Researcher: The target is a PurM-like C-terminal domain-containing protein from Clostridium.

Target sequence: MASIGIKLDPSKMNNPDLDLRYIIPNKIEELTKGAVEDDGYDYSSDGTNSIIIFLSCENPKKYVNEVLNILRNEDFLNNNIYEVGVVAIDNGDGFKVIHPSNYEGEFDL

Starting antibody Fv, with VH and VL each numbered sequentially: VH: DVQLKQSGPGLVQPSQSLSITCTVSGFSLTDADIHWVRQSPGKGLEWLGVIDDKDYILYNAAFISRLTISKDNSKSQVFFKMNSLQANDTGIYYCGRKDIGIGLSYWGQGTSVTVSS VL: DIQMTQTTSSLSASLGDRVTISCRASQDISNYLNWYQQKPDGTVKLLIYYASSLHSGVPSRFSGSGSGTDYSLTISNLEQEDIATYFCQQSMSLTFTFGGGTKLEIK

Modelled complex:
């Protein structure tokens, strides 16, 4: 079951390359030594057709800051995913956005 | 065993539409991204767009107003339609499968398109 | 868009020669650079990806090098089947863009 979601609106991205669906979760899994795993992807149904990358881990609150640092510090095909992405965690009561801190609204799937 | 075979007309009159079918074998369209590239005398090779495994589509902005990509997974077919062709659209049109982190690893044989002036 | 330049449009060499084809990007592309071979009949094959990685089934006489904005494809021990046009392509940014091509002919 997915614990972390990363939502990417292609209209806001420097390079909305579809390889990102796999490159982002693979790098996160590598750098967390398997603590955070790829849990697939889908496209949002909110009219933006955003890419939603799902990740699974035992404790999302424990790992989400490490994930955010990876998104900020790694180059993903000429994108800084921290700057363009919306990140949410699910602690058992649905996805709640934790980044960006000024985000208004729900994590729409 | 991976193959992309292209069909479609070779001669098109100005202002008419071009339709190309790319039929794939050796893999499922639900596991692959199919890209379109053309080669013209004036512009060389140009990337036109992609349709992915979940039917998401990105187009080159220069072509978005007149290009439609679609597919039928059950028939293993990807469809390319471009409207309002002019003489400078003459060229060779390719479909190709892009592998993640690699490139366009497999190309169709190409469809030679001539737009008579 | 990132512009890709191959300043040599055609090149003649003898069988057995070592040839180098150059490609320059308008900005740093961080090794996101592929090389393709287009045969005279129009068939296209991927040779090199990520600047220097040899694609499966490509003869080892092909090699890629470079970094930043400057990249090269080298063909050692040129063979008759290597008559083709060679294109570089950046894969760092959509829209993907290609060099103008270098046509290789055998003397």
């Amino acid at each position: 079951m997915a614990s972390i979601g990363i939502k990417l609106d292609p209209s806001k991205m420097n390079n909305p390359d579809l390889d990102l669906r796999y490159i982002i979760p693979n790098k996160i899994e590598e750098l967390t030594k398997g603590a955070v795993e790829d849990d697939g992807y889908d496209y949002s149904s909110d009219g933006t057709n955003s890419i939603i990358i799902f990740l699974s881990c035992e404790n999302p609150k424990k790992y989400v800051n490490e994930v955010l640092n990876i998104l900020r510090n790694e180059d993903f095909l000429n994108n800084n995913i921290y700057e363009v992405g919306v990140v949410a965690i699910d602690n058992g009561d649905g996805f709640k956005v934790i980044h960006p801190s000024n985000y208004e609204g729900e994590f729409d799937l | 065993d991976v193959q992309l075979k292209q069909s479609g007309p070779g001669l098109v009159q100005p202002s008419q539409s071009l339709s190309i079918t790319c039929t794939v074998s050796g893999f499922s369209l639900t596991d692959a991204d199919i890209h379109w590239v053309r080669q013209s005398p004036g512009k060389g090779l140009e990337w036109l767009g992609v349709i992915d495994d979940k039917d998401y589509i990105l187009y080159n902005a220069a072509f978005i107003s007149r290009l439609t990509i679609s597919k039928d997974n059950s028939k293993s077919q990807v469809f390319f339609k471009m409207n309002s062709l002019q003489a400078n659209d003459t060229g060779i049109y390719y479909c190709g499968r892009k592998d993640i982190g690699i490139g366009l690893s497999y190309w169709g044989q190409g469809t030679s398109v001539t737009v008579s002036s | 868009d990132i512009q890709m330049t191959q300043t040599t449009s055609s090149l003649s060499a003898s069988l057995g020669d070592r040839v180098t084809i150059s490609c320059r990007a308008s900005q740093d592309i961080s090794n996101y650079l592929n090389w393709y071979q287009q045969k005279p009949d129009g068939t296209v094959k991927l040779l090199i990806y990520y600047a220097s990685s040899l694609h499966s089934g490509v003869p080892s006489r092909f090699s890629g090098s470079g970094s930043g904005t400057d990249y090269s494809l080298t063909i050692s021990n040129l063979e008759q089947e290597d008559i083709a046009t060679y294109f570089c392509q950046q894969s760092m940014s959509l829209t993907f863009t290609f060099g103008g091509g270098t046509k290789l002919e055998i003397k």

Modeller: All structures and binding effects here come from computation rather than measurement.

Researcher: What does VH Y56M do?

Modeller: It is strongly disfavored by the calculation. In CDR-H2, the tyrosine lies against target L18, Y43 and N49, whereas methionine reaches only Y43. A flexible chain may suit this spot poorly, though one mutant cannot establish the cause.

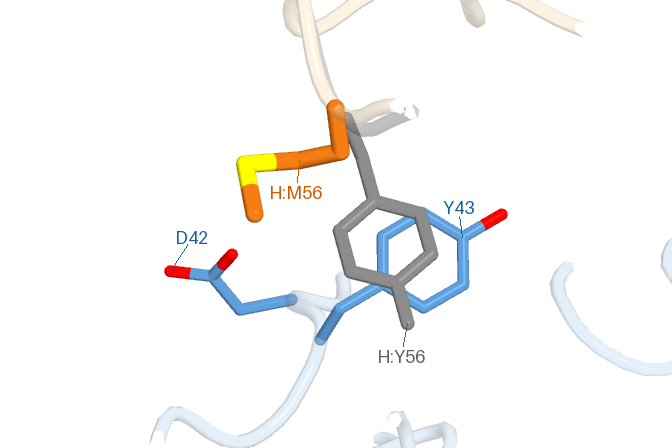
VH Y56M near target D42 and Y43, with the old binder laid onto the new pose; old side chains are gray, new ones orange and target residues blue. Each close-up shows one of several predicted models, with close polar atoms joined by dashes; some don't hold up in repeat predictions, and the text doesn't count them.

Researcher: And VH K54E, in the same loop?

Modeller: Predicted binding is greatly reduced. The lysine rests against target Y41 and Y43, and with glutamate the complex cannot be placed reliably. Target D42 lies between those tyrosines in sequence, so charge repulsion is a plausible reason.

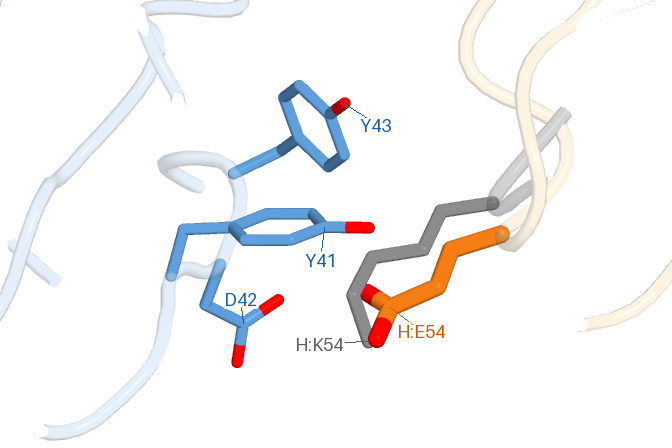
VH K54E with target Y41, D42 and Y43.

Researcher: What about VH Y56N?

Modeller: This is expected to reduce affinity sharply. The modelled binding mode becomes uncertain, so there are no new contacts to interpret. A small polar amide may be a poor substitute for the ring beside target L18 and Y43.

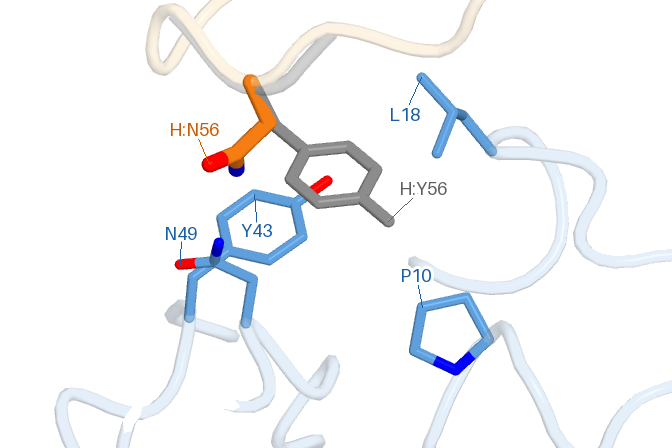
VH Y56N laid onto the earlier design's pose, with target P10, L18, Y43 and N49.

Researcher: How does VH G101F fare, in CDR-H3?

Modeller: Predicted binding is essentially unchanged. The glycine's backbone hydrogen bond to target D19 gives way to phenylalanine packing against the helix residues Y22 and I23, and VL L94 picks up target D17. The gains and loss may cancel. The parent sequence is still the starting one.

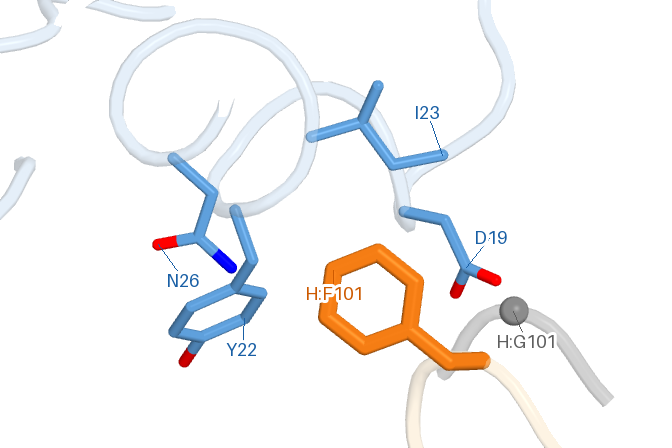
VH G101F with target D19, Y22, I23 and N26.

Researcher: What happens with VH Y56V?

Modeller: The calculation finds little difference, so it is not kept. Valine touches only target Y43, as methionine does, so losing L18 and N49 cannot alone explain the methionine result. Other changes may compensate here: VH K54 gains a salt bridge to target D42 and VL L94 meets D17, although VH D52 loses its packing with Y43 and VH G101 its bond to D19.

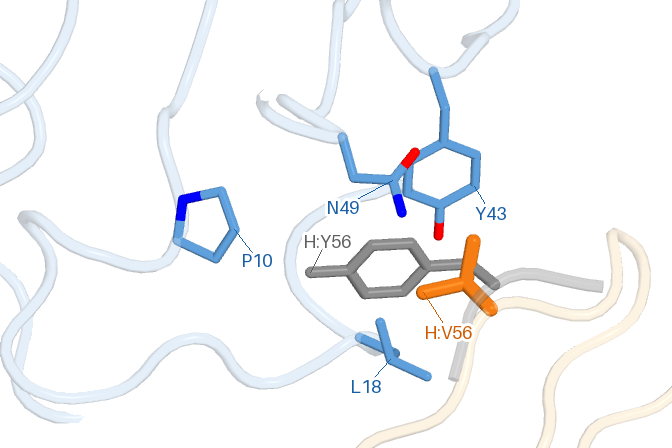
VH Y56V with target P10, L18, Y43 and N49.

Researcher: How about VH D53I + VL S93Y?

Modeller: The pair is predicted to destabilize the complex severely. In the parent sequence, VH D53 forms a salt bridge with target R21 and a hydrogen bond with Y41, while VL S93 only grazes N14 and N15. The mutant has no dependable structure, and neither mutation can be singled out.

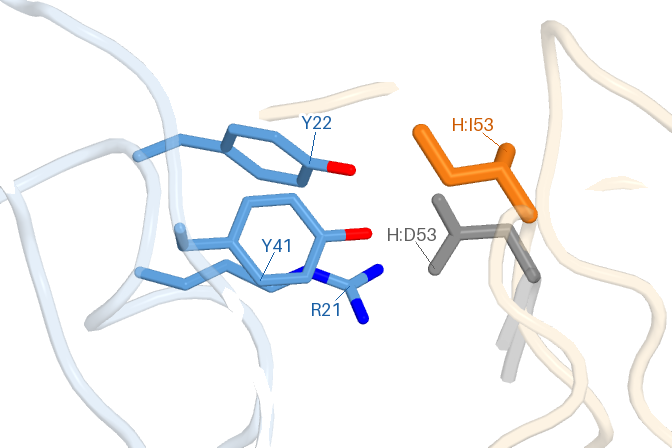
VH D53I with target R21, Y22 and Y41.

Researcher: And VH Y56W + I100R?

Modeller: Predicted binding falls steeply, and the docking is again uncertain. Tryptophan may crowd the tyrosine's site, or arginine may fit badly where isoleucine lies against target D19 and Y22. Either or both could be responsible.

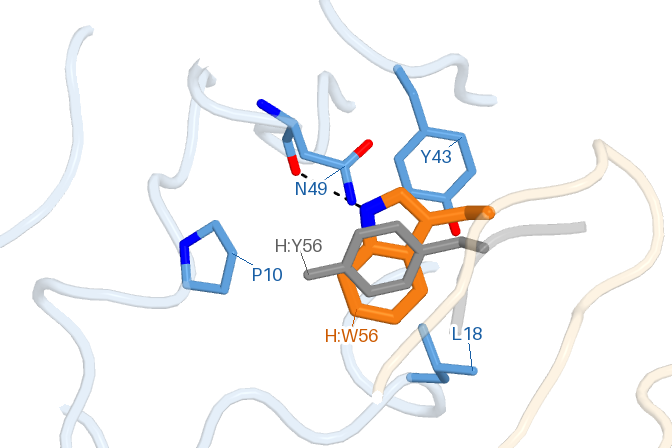
VH Y56W with target P10, L18, Y43 and N49.

Researcher: What comes of VH I100V + G101E?

Modeller: This pair is favored by the calculation and becomes the parent sequence. Valine keeps the isoleucine's contacts with target D19 and Y22. Glutamate preserves the backbone hydrogen bond to D19 and adds packing against I23, a combination phenylalanine does not achieve. Covering more of the helix without losing that bond may help, but the two mutations share the credit.

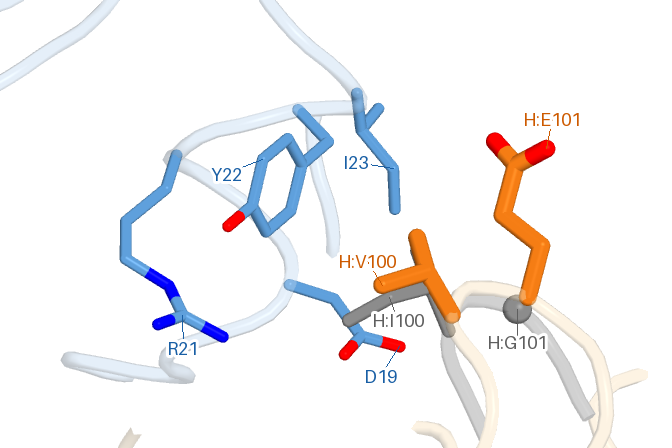
VH I100V + G101E with target D19, R21, Y22 and I23.

Researcher: What does VH Y56F do on that background?

Modeller: It leaves predicted binding about the same, and tyrosine stays. Phenylalanine retains the contacts with target L18, Y43 and N49, suggesting that the hydroxyl contributes little.

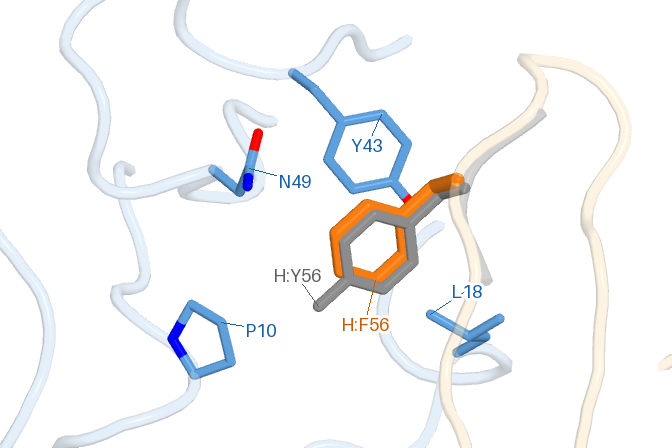
VH Y56F with target P10, L18, Y43 and N49.

Researcher: And VH D33F, in CDR-H1?

Modeller: It is expected to reduce affinity. The aspartate sits near the like-charged target D19 but forms a salt bridge with R21. Phenylalanine touches L18, D19, R21 and Y22, and VH D53 gains a hydrogen bond to Y22. However, the salt bridge disappears, as does the backbone bond from VH E101 to D19. Those polar links seem worth more than the added packing.

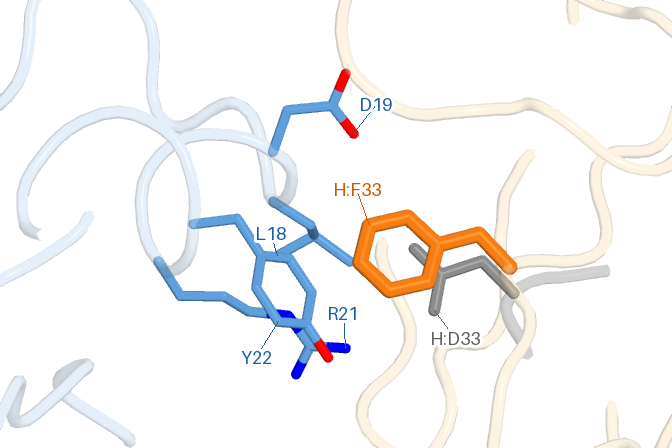
VH D33F with target L18, D19, R21 and Y22.

Researcher: How does VH L58S compare?

Modeller: Predicted binding is reduced. This CDR-H2 leucine leans on target L18, while serine makes no lasting contact. It is probably too short and polar to cover that hydrophobic side chain.

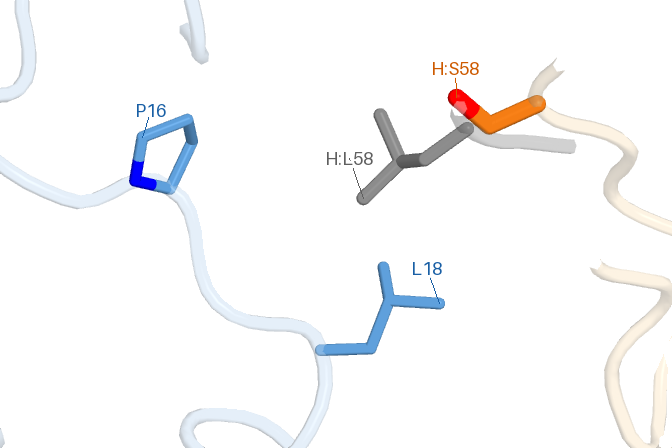
VH L58S with target P16 and L18.

Researcher: What about VL M92S, in CDR-L3?

Modeller: It is predicted to stabilize the complex and joins the parent sequence. Methionine lies against target N78 and hydrogen-bonds to N15 through its backbone. Serine's backbone bonds to N14, N15 and N78, and its side chain also bonds to N78. Elsewhere, VH K98 gains a salt bridge to target D17, and VL Y32 gains hydrogen bonds to D75 and the L77 backbone. A small polar residue may let CDR-L3 settle closer to these asparagine-bearing loops.

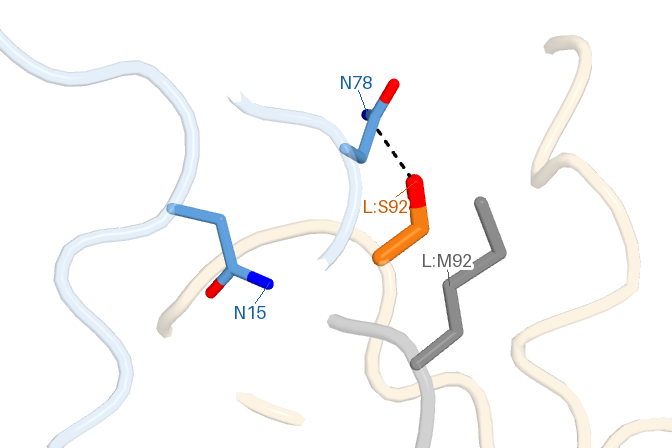
VL M92S with target N15 and N78.

Researcher: Then what of VH Y56F + VL S92L?

Modeller: The calculation disfavors it. Phenylalanine keeps the ring's packing, but leucine retains only the backbone bond to target N15, losing those to N14 and N78. Since VH Y56F alone is neutral on the earlier background, the leucine is the likelier cause.

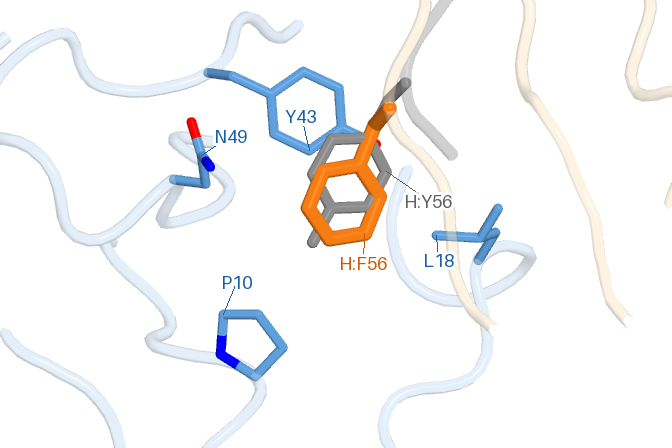
VH Y56F with target P10, L18, Y43 and N49.

Researcher: What is the effect of VH D53V?

Modeller: It is expected to enhance affinity, so the parent sequence takes it on. Valine gives up the salt bridge to target R21 and the hydrogen bond to Y41, and only brushes R21, Y22 and Y41. VH K54 gains a hydrogen bond to the Y41 backbone, VH D33 no longer sits close to D19, and VH D52 loses contact with L18.

The direct contacts do not explain the gain. With VH D33 and D52 still pairing with R21, another aspartate may be unnecessary. Losing that aspartate is therefore unlikely to be the whole explanation for VH D53I + VL S93Y.

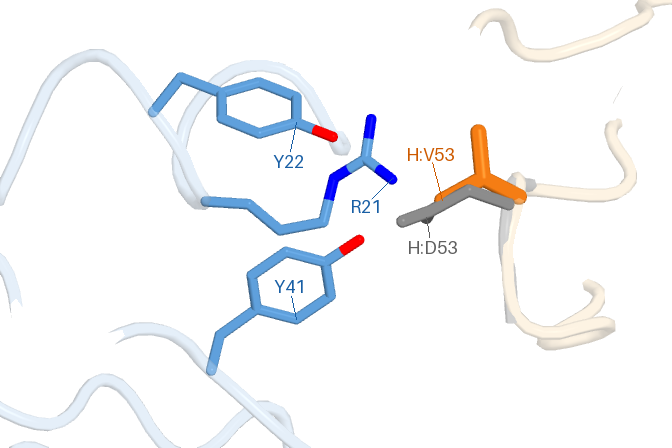
VH D53V with target R21, Y22 and Y41.

Researcher: And VL S91G + S93G?

Modeller: Together they are predicted to destabilize the complex greatly. VL S91 has a backbone hydrogen bond to target N15, and VL S93 bonds to both the side chain and backbone of N14. The glycines lose these, leaving a faint touch between VL G91 and target D17. VL Y32 also loses its bonds to D75 and L77, and VH K54 its bond to Y41. Extra loop flexibility may contribute, but the two effects cannot be separated.

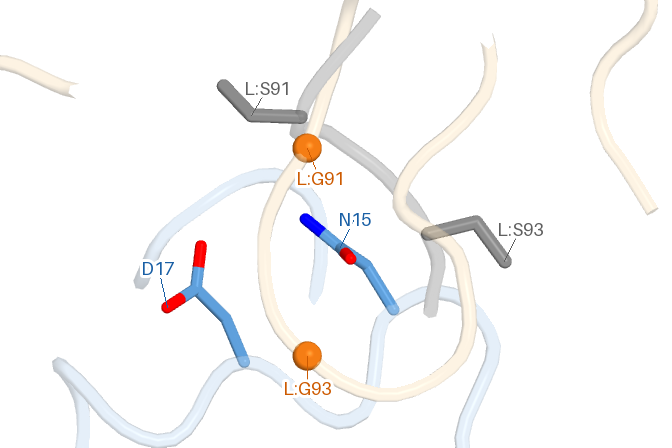
VL S91G + S93G near target N15 and D17, with the old binder laid onto the new pose.

Researcher: What does VL F96Y change?

Modeller: Predicted binding is effectively unchanged, and phenylalanine stays. It skims target N15 and D17, whereas tyrosine presses against D17 and hydrogen-bonds to it. The new bond may only repay the cost of displacing water from the polar groups.

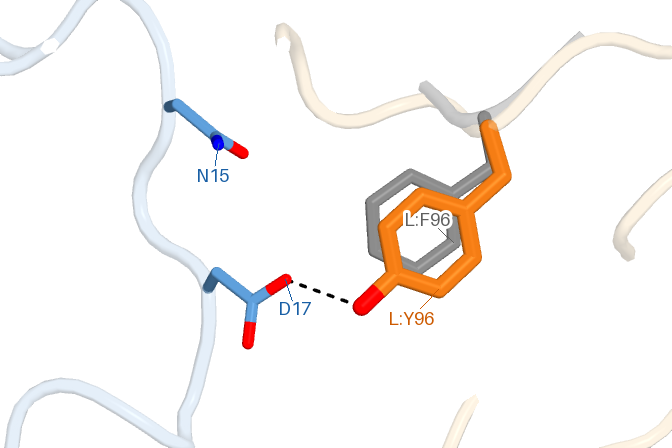
VL F96Y with target N15 and D17.

Researcher: How does VH L58S fare in the current parent sequence?

Modeller: It is again disfavored by the calculation. Contact with target L18 is lost, and this time VH Y56 also loses a hydrogen bond to the N49 backbone. The same result on two backgrounds supports a hydrophobic role for this leucine.

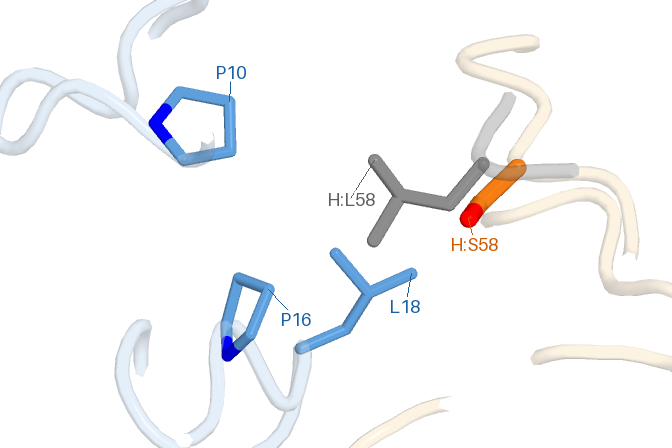
VH L58S with target P10, P16 and L18.

Researcher: Which design comes out best overall?

Modeller: The one carrying VH D53V + I100V + G101E and VL M92S. Its predicted binding is much better than the starting design's, and its interface is modelled with confidence.

Final sequence: VH: DVQLKQSGPGLVQPSQSLSITCTVSGFSLTDADIHWVRQSPGKGLEWLGVIDVKDYILYNAAFISRLTISKDNSKSQVFFKMNSLQANDTGIYYCGRKDVEIGLSYWGQGTSVTVSS VL: DIQMTQTTSSLSASLGDRVTISCRASQDISNYLNWYQQKPDGTVKLLIYYASSLHSGVPSRFSGSGSGTDYSLTISNLEQEDIATYFCQQSSSLTFTFGGGTKLEIK

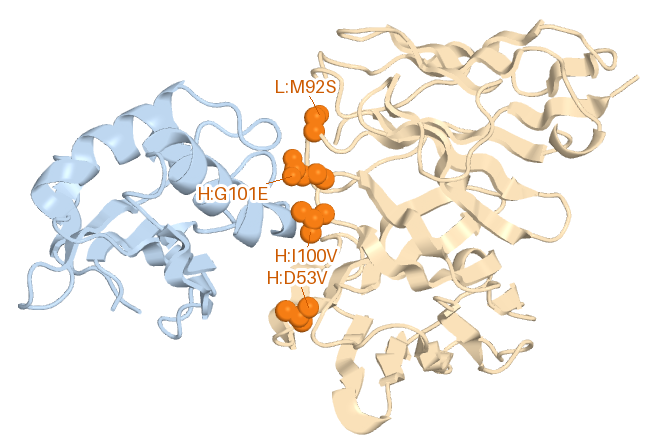
The whole final complex, with the target pale blue, the binder pale orange and side chains that differ from the start shown as orange spheres.

Researcher: What does this target want from a binder?

Modeller: The predictions favor hydrophobic cover for target L18, supplied by VH V50, Y56 and L58. At VH 56, tyrosine or phenylalanine fits and valine is tolerated, but methionine and asparagine are best avoided, as is serine at VH 58.

They also favor complementary charges: VH D33 and D52 against target R21, and VH K98 against D17 and D19. VH 33 prefers aspartate to phenylalanine, and VH 54 lysine to glutamate, while VH 53 does better with valine than with its original acid. Along the target's D19 to I23 stretch, VH V100 and E101 together provide packing and a backbone hydrogen bond.

Finally, the calculations favor serines at VL 91 to 93, which hydrogen-bond to target N14, N15 and N78, supported by VL L94 at N15 and P16 and VL Y32 at D75 and L77. Avoid large hydrophobic side chains at VL 92 and paired glycines on either side of it.